# Side-chain replacements in a nanobody against a DUF1353 domain-containing protein

Target, a DUF1353 domain-containing protein: MTIVGSFDNDVGIIYDEALSKAKDKDLWHTDDTFTFFIGEVIDQKYVTVPKGFITDGATVPRLLWGIFPPWGVYGQAAVMHDYLCTTLALTRNGDNPVLRISQDEVDLIFEKAMKVLGTPWWKRKIMYWAVHLYHSL

Starting nanobody (numbered sequentially, like the target): QVQLQESGGGLVQAGGSLRLSCAASGSLSGSNTMTWYRQAPGKQREWVATMFSNGRKEYASSVEGRFTLSRDNAKNTVYLQMNSLKPEDTAVYYCNLLWEGYHYWGQGTQVTVSS

Predicted structure:
Amino acid sequence: MTIVGSFDNDVGIIYDEALSKAKDKDLWHTDDTFTFFIGEVIDQKYVTVPKGFITDGATVPRLLWGIFPPWGVYGQAAVMHDYLCTTLALTRNGDNPVLRISQDEVDLIFEKAMKVLGTPWWKRKIMYWAVHLYHSL
Amino acid sequence: QVQLQESGGGLVQAGGSLRLSCAASGSLSGSNTMTWYRQAPGKQREWVATMFSNGRKEYASSVEGRFTLSRDNAKNTVYLQMNSLKPEDTAVYYCNLLWEGYHYWGQGTQVTVSS
Repeated sequence: MTIVGSFDNDVGIIYDEALSKAKDKDLWHTDDTFTFFIGEVIDQKYVTVPKGFITDGATVPRLLWGIFPPWGVYGQAAVMHDYLCTTLALTRNGDNPVLRISQDEVDLIFEKAMKVLGTPWWKRKIMYWAVHLYHSL
Repeated sequence: QVQLQESGGGLVQAGGSLRLSCAASGSLSGSNTMTWYRQAPGKQREWVATMFSNGRKEYASSVEGRFTLSRDNAKNTVYLQMNSLKPEDTAVYYCNLLWEGYHYWGQGTQVTVSS
């Protein structure tokens, strides 16, 4: 049995009223740090999103917000995806070296994280296709 | 900066037990993850066990059933109880803290298991 992945922590994604007003757009921040391990923990391959990471929910295209709210069951995965899109890197073996990854790999990790969070298969495929097509164009 | 201090290493006969401690200095707010690694001479560093912030514990298959993690949050200390020790467990054991996106390392404590 292959383990898809796991999160080390559940976090809140908190609307940031002050920053949203200052920037004139909706912004959220994470209320704690979390790590997503890809595969089994023994593989020691993961991404850590820090507390206070600011995101605008761009992983979910605004056109789809009527069907897929930006922070549905997949919210933590979407935050992780936003972060990975900026870093394009993973951590291995407790070091702070940068394992470079492609945008395609980031999008695949997103789908894995949504699966771990219990996101229905049809939502995962639509969300993956949306982000993948966006990055391909 | 957070500093880590490992303790509890030593020399023990095969079948014996040791309890390692990893104490973090300072005040840790928010989630943290404490991981034990070990490195034998001439070998690459090996993952041993991880204590997640939510209390979940994961162990390498080579130590599962013999090693047990526990935590004292008041002291910011994670413990590794090592039972039924084998000569292949001989290594320098390192504590690693993942906190606020950074990894912090202790200096290590030597564990030697004689046959």

All structures here are models, and every effect on binding was computed rather than measured.

## 1. S31H/E58S/H103M

The candidate S31H/E58S/H103M scored below the starting design, which remained the template, the best design so far and the basis for further replacements. In the template, CDR1 residue S31 hydrogen-bonded to target N9 and D32, and E58 in CDR2 lay against target V41. H103 in CDR3 packed against target Y46 and G94 and hydrogen-bonded to both. The candidate could not be placed reliably on the target, and with all three sites altered, no single replacement could be blamed.

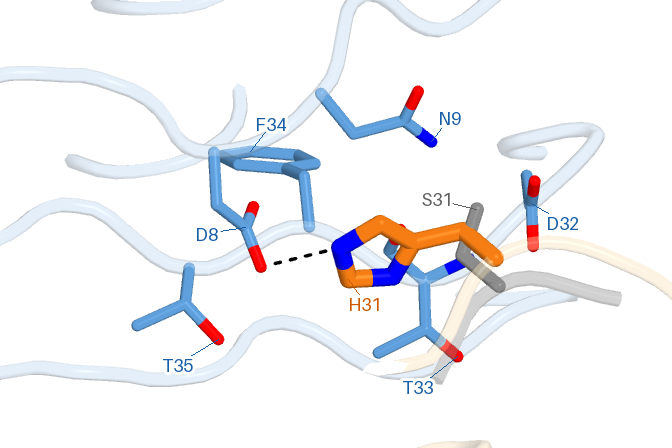
S31H near target N9, D32 and T33, with the old side chain in gray, the new one in orange and target residues in blue. These views use one predicted model apiece and draw its polar contacts as dashes; some don't hold up in repeat predictions, and the text doesn't count them.

## 2. S53H

S53H underperformed the template in silico and was dropped. The serine, in CDR2, had made no consistent contact with the target, and the histidine variant gave no dependable binding geometry. A rigid ring may have been hard to accommodate here, but the contacts offered no explanation.

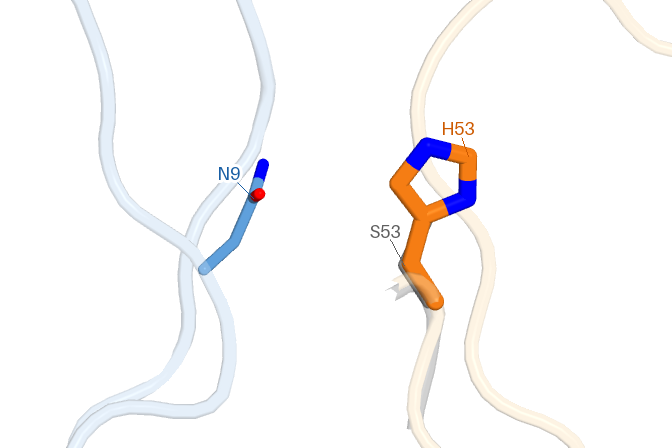
S53H beside target N9.

## 3. G30N/S31T/L98Y

With G30N/S31T/L98Y, the design scored below the template, which was retained. In CDR1, G30 had only grazed target D32, while S31 supplied hydrogen bonds to target N9 and D32. L98 in CDR3 had rested on target T48. Each replacement added bulk, so crowding was conceivable, but the modelled complex was too uncertain to show it.

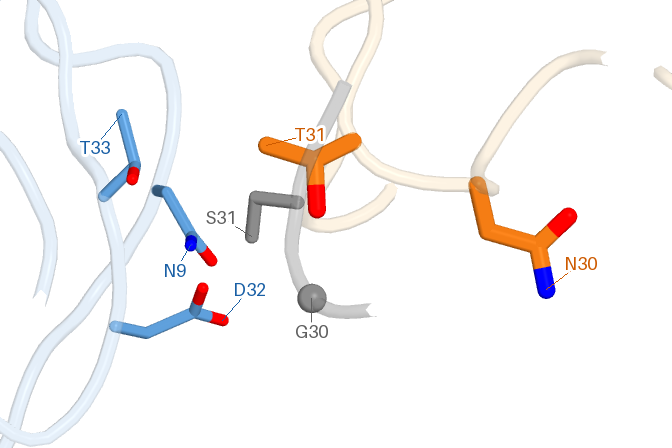
S31T and G30N near target N9, D32 and T33.

## 4. E58F

E58F outperformed the template in silico and took its place. Both the old and the new CDR2 side chains packed against target V41, but a valine offers nothing to a carboxylate, whereas a phenyl ring can cover its methyl groups. This better nonpolar match probably accounted for the gain.

Binder T50 also came to rest on V41. Farther away, binder S31 traded its side-chain hydrogen bond to target D32 for one to the backbone of target T33 and packed against target N9, while binder L98 lost its packing on target T48.

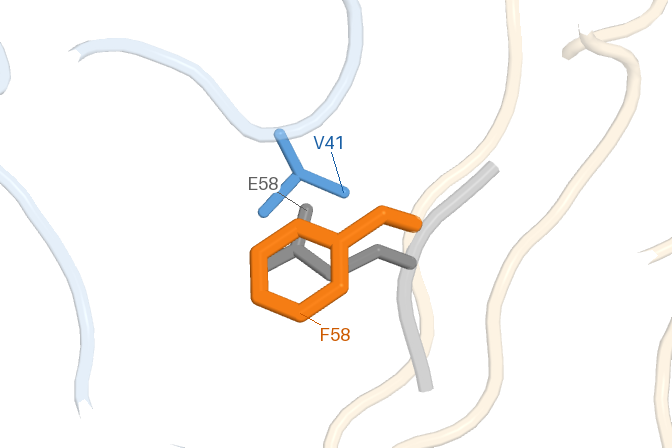
E58F beside target V41.

## 5. S53K

The replacement S53K scored far above the template and was carried forward. Where serine had only brushed target D8, lysine lay along target D8 and N9, formed a salt bridge with target D32 and hydrogen-bonded to the backbone of target T33. Its neighbor, binder N54, gained a hydrogen bond to the D8 backbone, although binder S31 gave up contacts with target N9, D32 and T33.

A long, flexible chain ending in a positive charge appeared well suited to this acidic patch. Serine is too short for such a role, and the histidine tried earlier has less reach and is mostly uncharged at neutral pH.

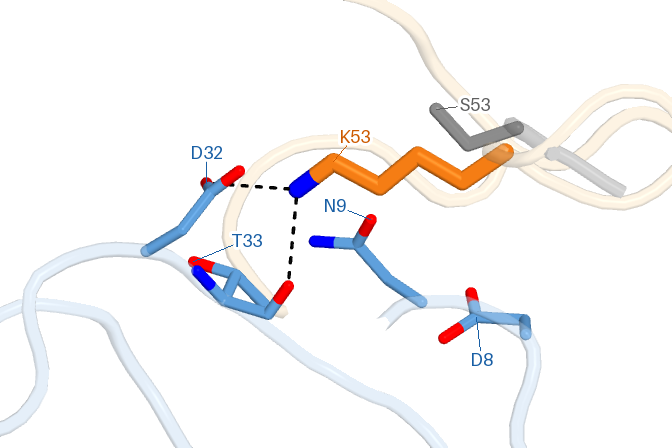
S53K among target D8, N9, D32 and T33.

## 6. K57L/L98I/H103N

K57L/L98I/H103N scored above the template, and all three replacements were kept. Position 57 in CDR2 made no lasting target contact as either lysine or leucine. In CDR3, L98 had been packing against target T35 and Y46, and isoleucine shifted this to Y46 and T48. N103 preserved the histidine's hydrogen bond to target Y46 and its packing on target G94, but no longer packed on Y46 or target T91.

Binder T33 gained contact with target F37, and binder K53 lost its hydrogen bond to the target T33 backbone. The branched isoleucine or compact asparagine may have seated CDR3 better, but their contributions could not be separated.

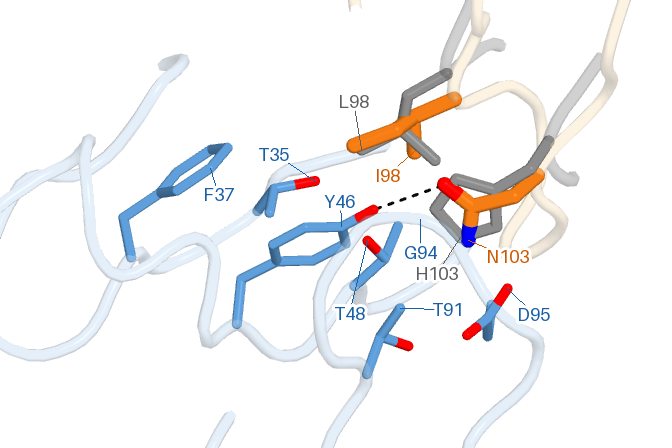
H103N and L98I near target T35, Y46, T48, T91 and G94.

## 7. F52V

F52V underperformed in silico by a wide margin and was discarded. The CDR2 phenylalanine had spread across target S6, F7, D8, F37 and V41, whereas valine reached only F37. Binder T33 also lost its packing on F37, and framework W47 its packing on V41. Nonpolar character alone was evidently insufficient: the broad ring seemed to fill the site and support the contacts around it.

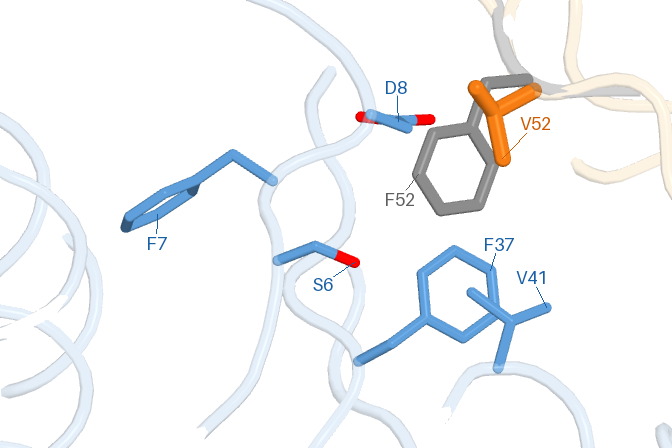
F52V near target S6, F7, D8, F37 and V41.

## 8. R56Y

R56Y scored about level with the template and was not adopted. In the template, this CDR2 arginine made only glancing contact with target S6, and the tyrosine found no regular partner. Exchanging a charge for a ring probably mattered little because neither side chain was much engaged.

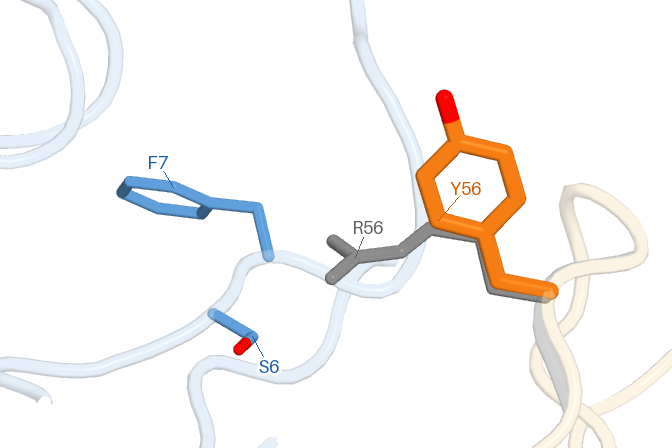
R56Y near target S6 and F7.

## 9. T35Q/K53N/N103F

The combination T35Q/K53N/N103F scored below the template, which stayed in place. Binder T35 had scarcely reached target Q44, and glutamine formed a hydrogen bond with it, but the bond from binder T50 to Q44 disappeared. N53 hydrogen-bonded to target N9 yet lacked the lysine's packing and its salt bridge to target D32. F103 packed against target Y46, T91 and G94, without the asparagine's hydrogen bond to Y46.

Binder S31 regained contacts with target N9 and D32, while binder N54 lost a bond to the target D8 backbone and binder T33 left target F37. The new contacts apparently did not make up for the lost ones, though no replacement was tested alone.

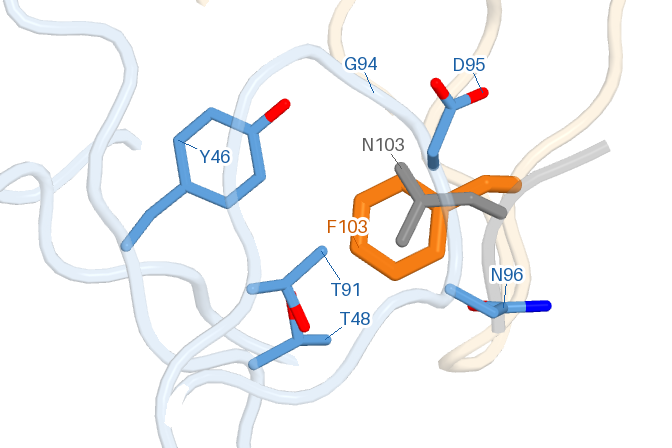
N103F near target Y46, T91 and G94.

## 10. K53S/F58N/I98L

K53S/F58N/I98L scored far below the template and was set aside. It removed the lysine paired with target D32 and the ring covering target V41, and altered the side chain lying on target Y46 and T48. No reliable arrangement of the complex emerged. The decline was consistent with the earlier gains from K53 and F58, but could not be apportioned.

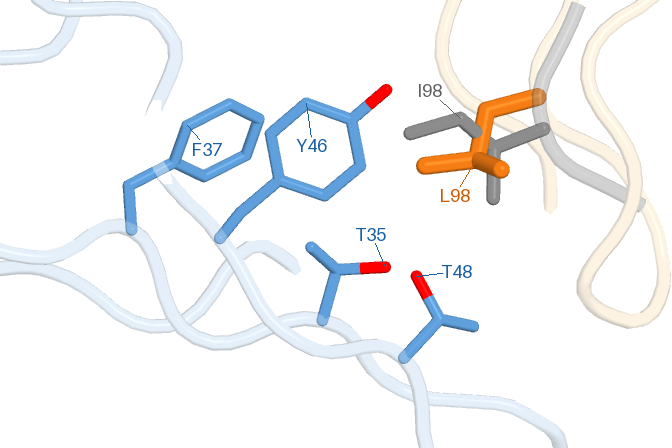
I98L near target T35, F37, Y46 and T48.

## 11. F58Y

F58Y made little difference in silico, and the template kept its phenylalanine. Tyrosine packed against target V41 just as phenylalanine had. The shared ring therefore seemed to be the useful feature, with the hydroxyl tolerated but adding no evident benefit.

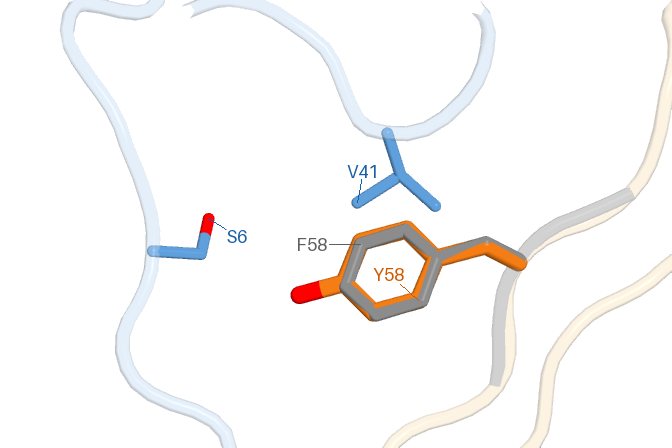
F58Y near target S6 and V41.

## 12. F52V/R56H/N96E

The candidate F52V/R56H/N96E heavily underperformed the template in silico and went no further. Binder R56 had been only lightly in touch with target S6, as had CDR3 residue N96 with target Y46 and G94. The model was too uncertain for new contacts to be read. Since F52V alone had caused a large decline, losing that ring was a plausible cause, leaving the effects of the other replacements unknown.

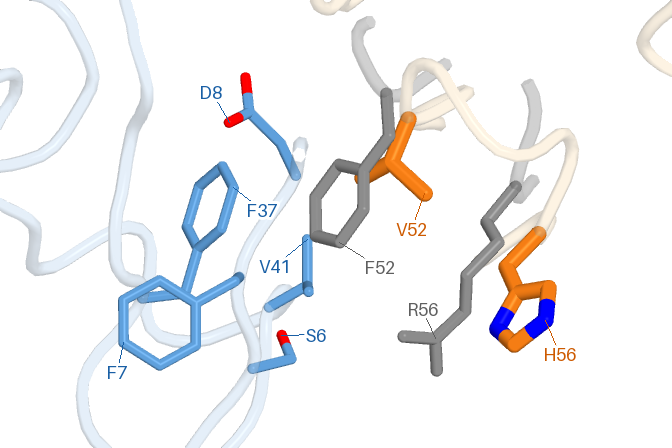
F52V and R56H near target S6, F7, D8, F37 and V41.

## 13. F52W/Y102D/N103V

F52W/Y102D/N103V left the design scoring far below the template, which was unchanged. Tryptophan retained packing on target F7, D8, F37 and V41, but not S6. Position 102 in CDR3 had no stable target contact before or after. V103 could not hydrogen-bond to target Y46 and merely skimmed target G94 and N96.

Framework Y37 gained packing on target G94, but binder T33 lost target F37, and binder W47 and T50 lost target V41. The larger indole may have displaced these neighbors, although the other replacements could equally have contributed to the decline.

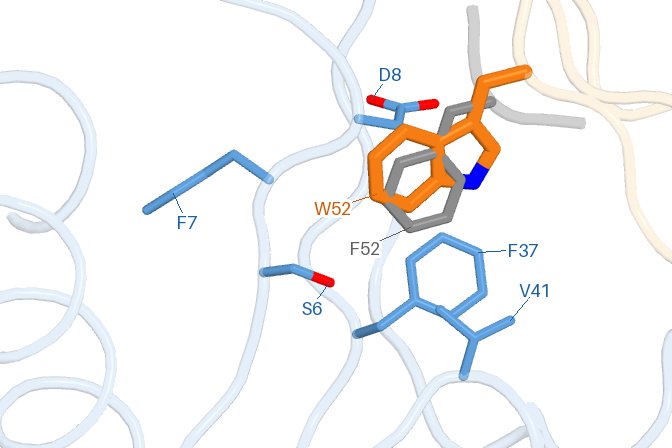
F52W near target S6, F7, D8, F37 and V41.

## 14. K53N/N54K/N103H

K53N/N54K/N103H underperformed in silico, so the template was retained. N53 made only faint contact with target D8 and N9, and the salt bridge to target D32 was gone. K54 formed a salt bridge with target D10, but gave up the asparagine's packing on target D8 and hydrogen bonds to its backbone. H103, like asparagine, hydrogen-bonded to target Y46 and packed on target G94.

Binder S31 recovered contacts with target N9 and D32, while binder T33 lost target F37 and binder T50 its bond to target Q44. With the contacts at 103 preserved, the result suggested that the location of the CDR2 charge mattered, and that moving it along one residue was a poor trade.

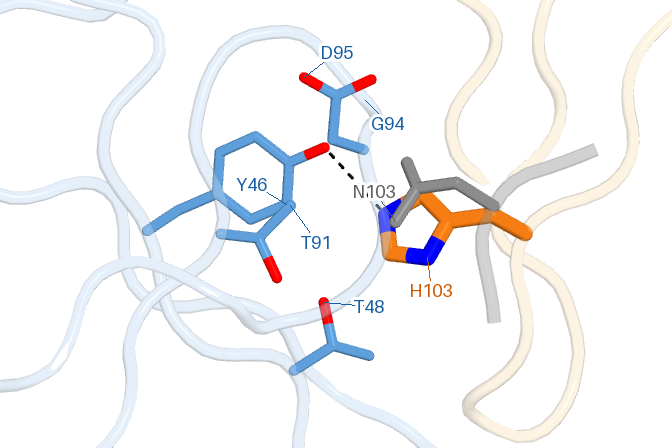
N103H near target Y46, T91 and G94.

## 15. G101H

G101H scored on a par with the template and was not kept. The CDR3 glycine had made marginal contact with target T33 and T48, whereas histidine packed against target T48 and P50. The contacts did not explain why this added packing brought no clear gain.

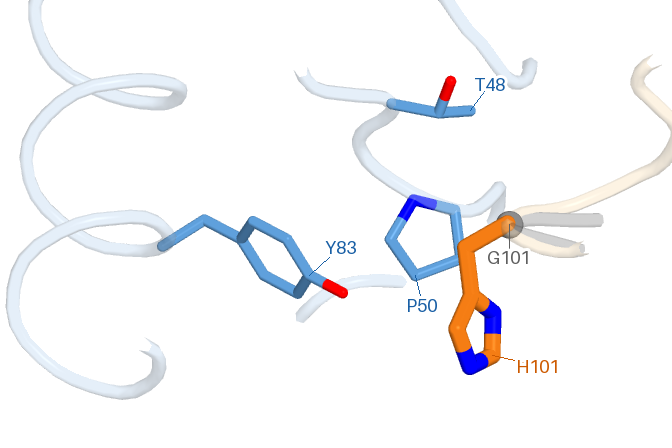
G101H near target T48 and P50.

## What the predictions favor

The best design was the template established by candidate 6. It carried S53K/K57L/E58F/L98I/H103N, scored far above the starting nanobody and had a confidently modelled interface.

Final nanobody: QVQLQESGGGLVQAGGSLRLSCAASGSLSGSNTMTWYRQAPGKQREWVATMFKNGRLFYASSVEGRFTLSRDNAKNTVYLQMNSLKPEDTAVYYCNLIWEGYNYWGQGTQVTVSS

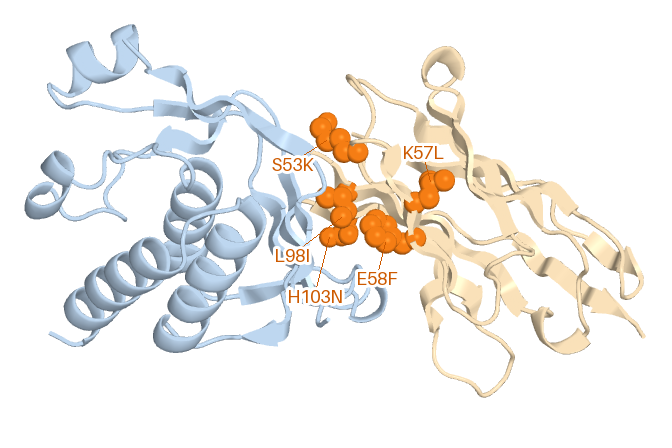
The whole final complex, with the target in pale blue, the binder in pale orange and the side chains that differ from the start as orange spheres.

The clearest preferences lay in CDR2. The predictions favored phenylalanine at binder position 52, spanning target S6 to D8, F37 and V41, and an aromatic ring at 58, either phenylalanine or tyrosine, over target V41. They favored lysine at 53 to reach target D32, with N54 beside it bonding to the target D8 backbone.

In CDR3, the favored arrangement was a branched nonpolar residue at 98 against target Y46 and T48, and a hydrogen-bonding side chain at 103 for Y46, although this evidence came only from combined replacements. Binder positions 56 and 101 each tolerated a quite different side chain.

Other modelled contacts were never tested by replacement. Binder T33 engaged target D8 and F37, while binder Y37, W47 and T50 together covered target V41, I42 and Q44. Framework R45 formed a salt bridge with target D95, and framework W105 lay against target G94.

The predictions argued against shrinking the ring at 52, placing histidine at 53 or leaving a carboxylate against target V41. Less directly, they discouraged tryptophan at 52, moving the lysine from 53 to 54, and side chains at 103 that cannot hydrogen-bond to target Y46.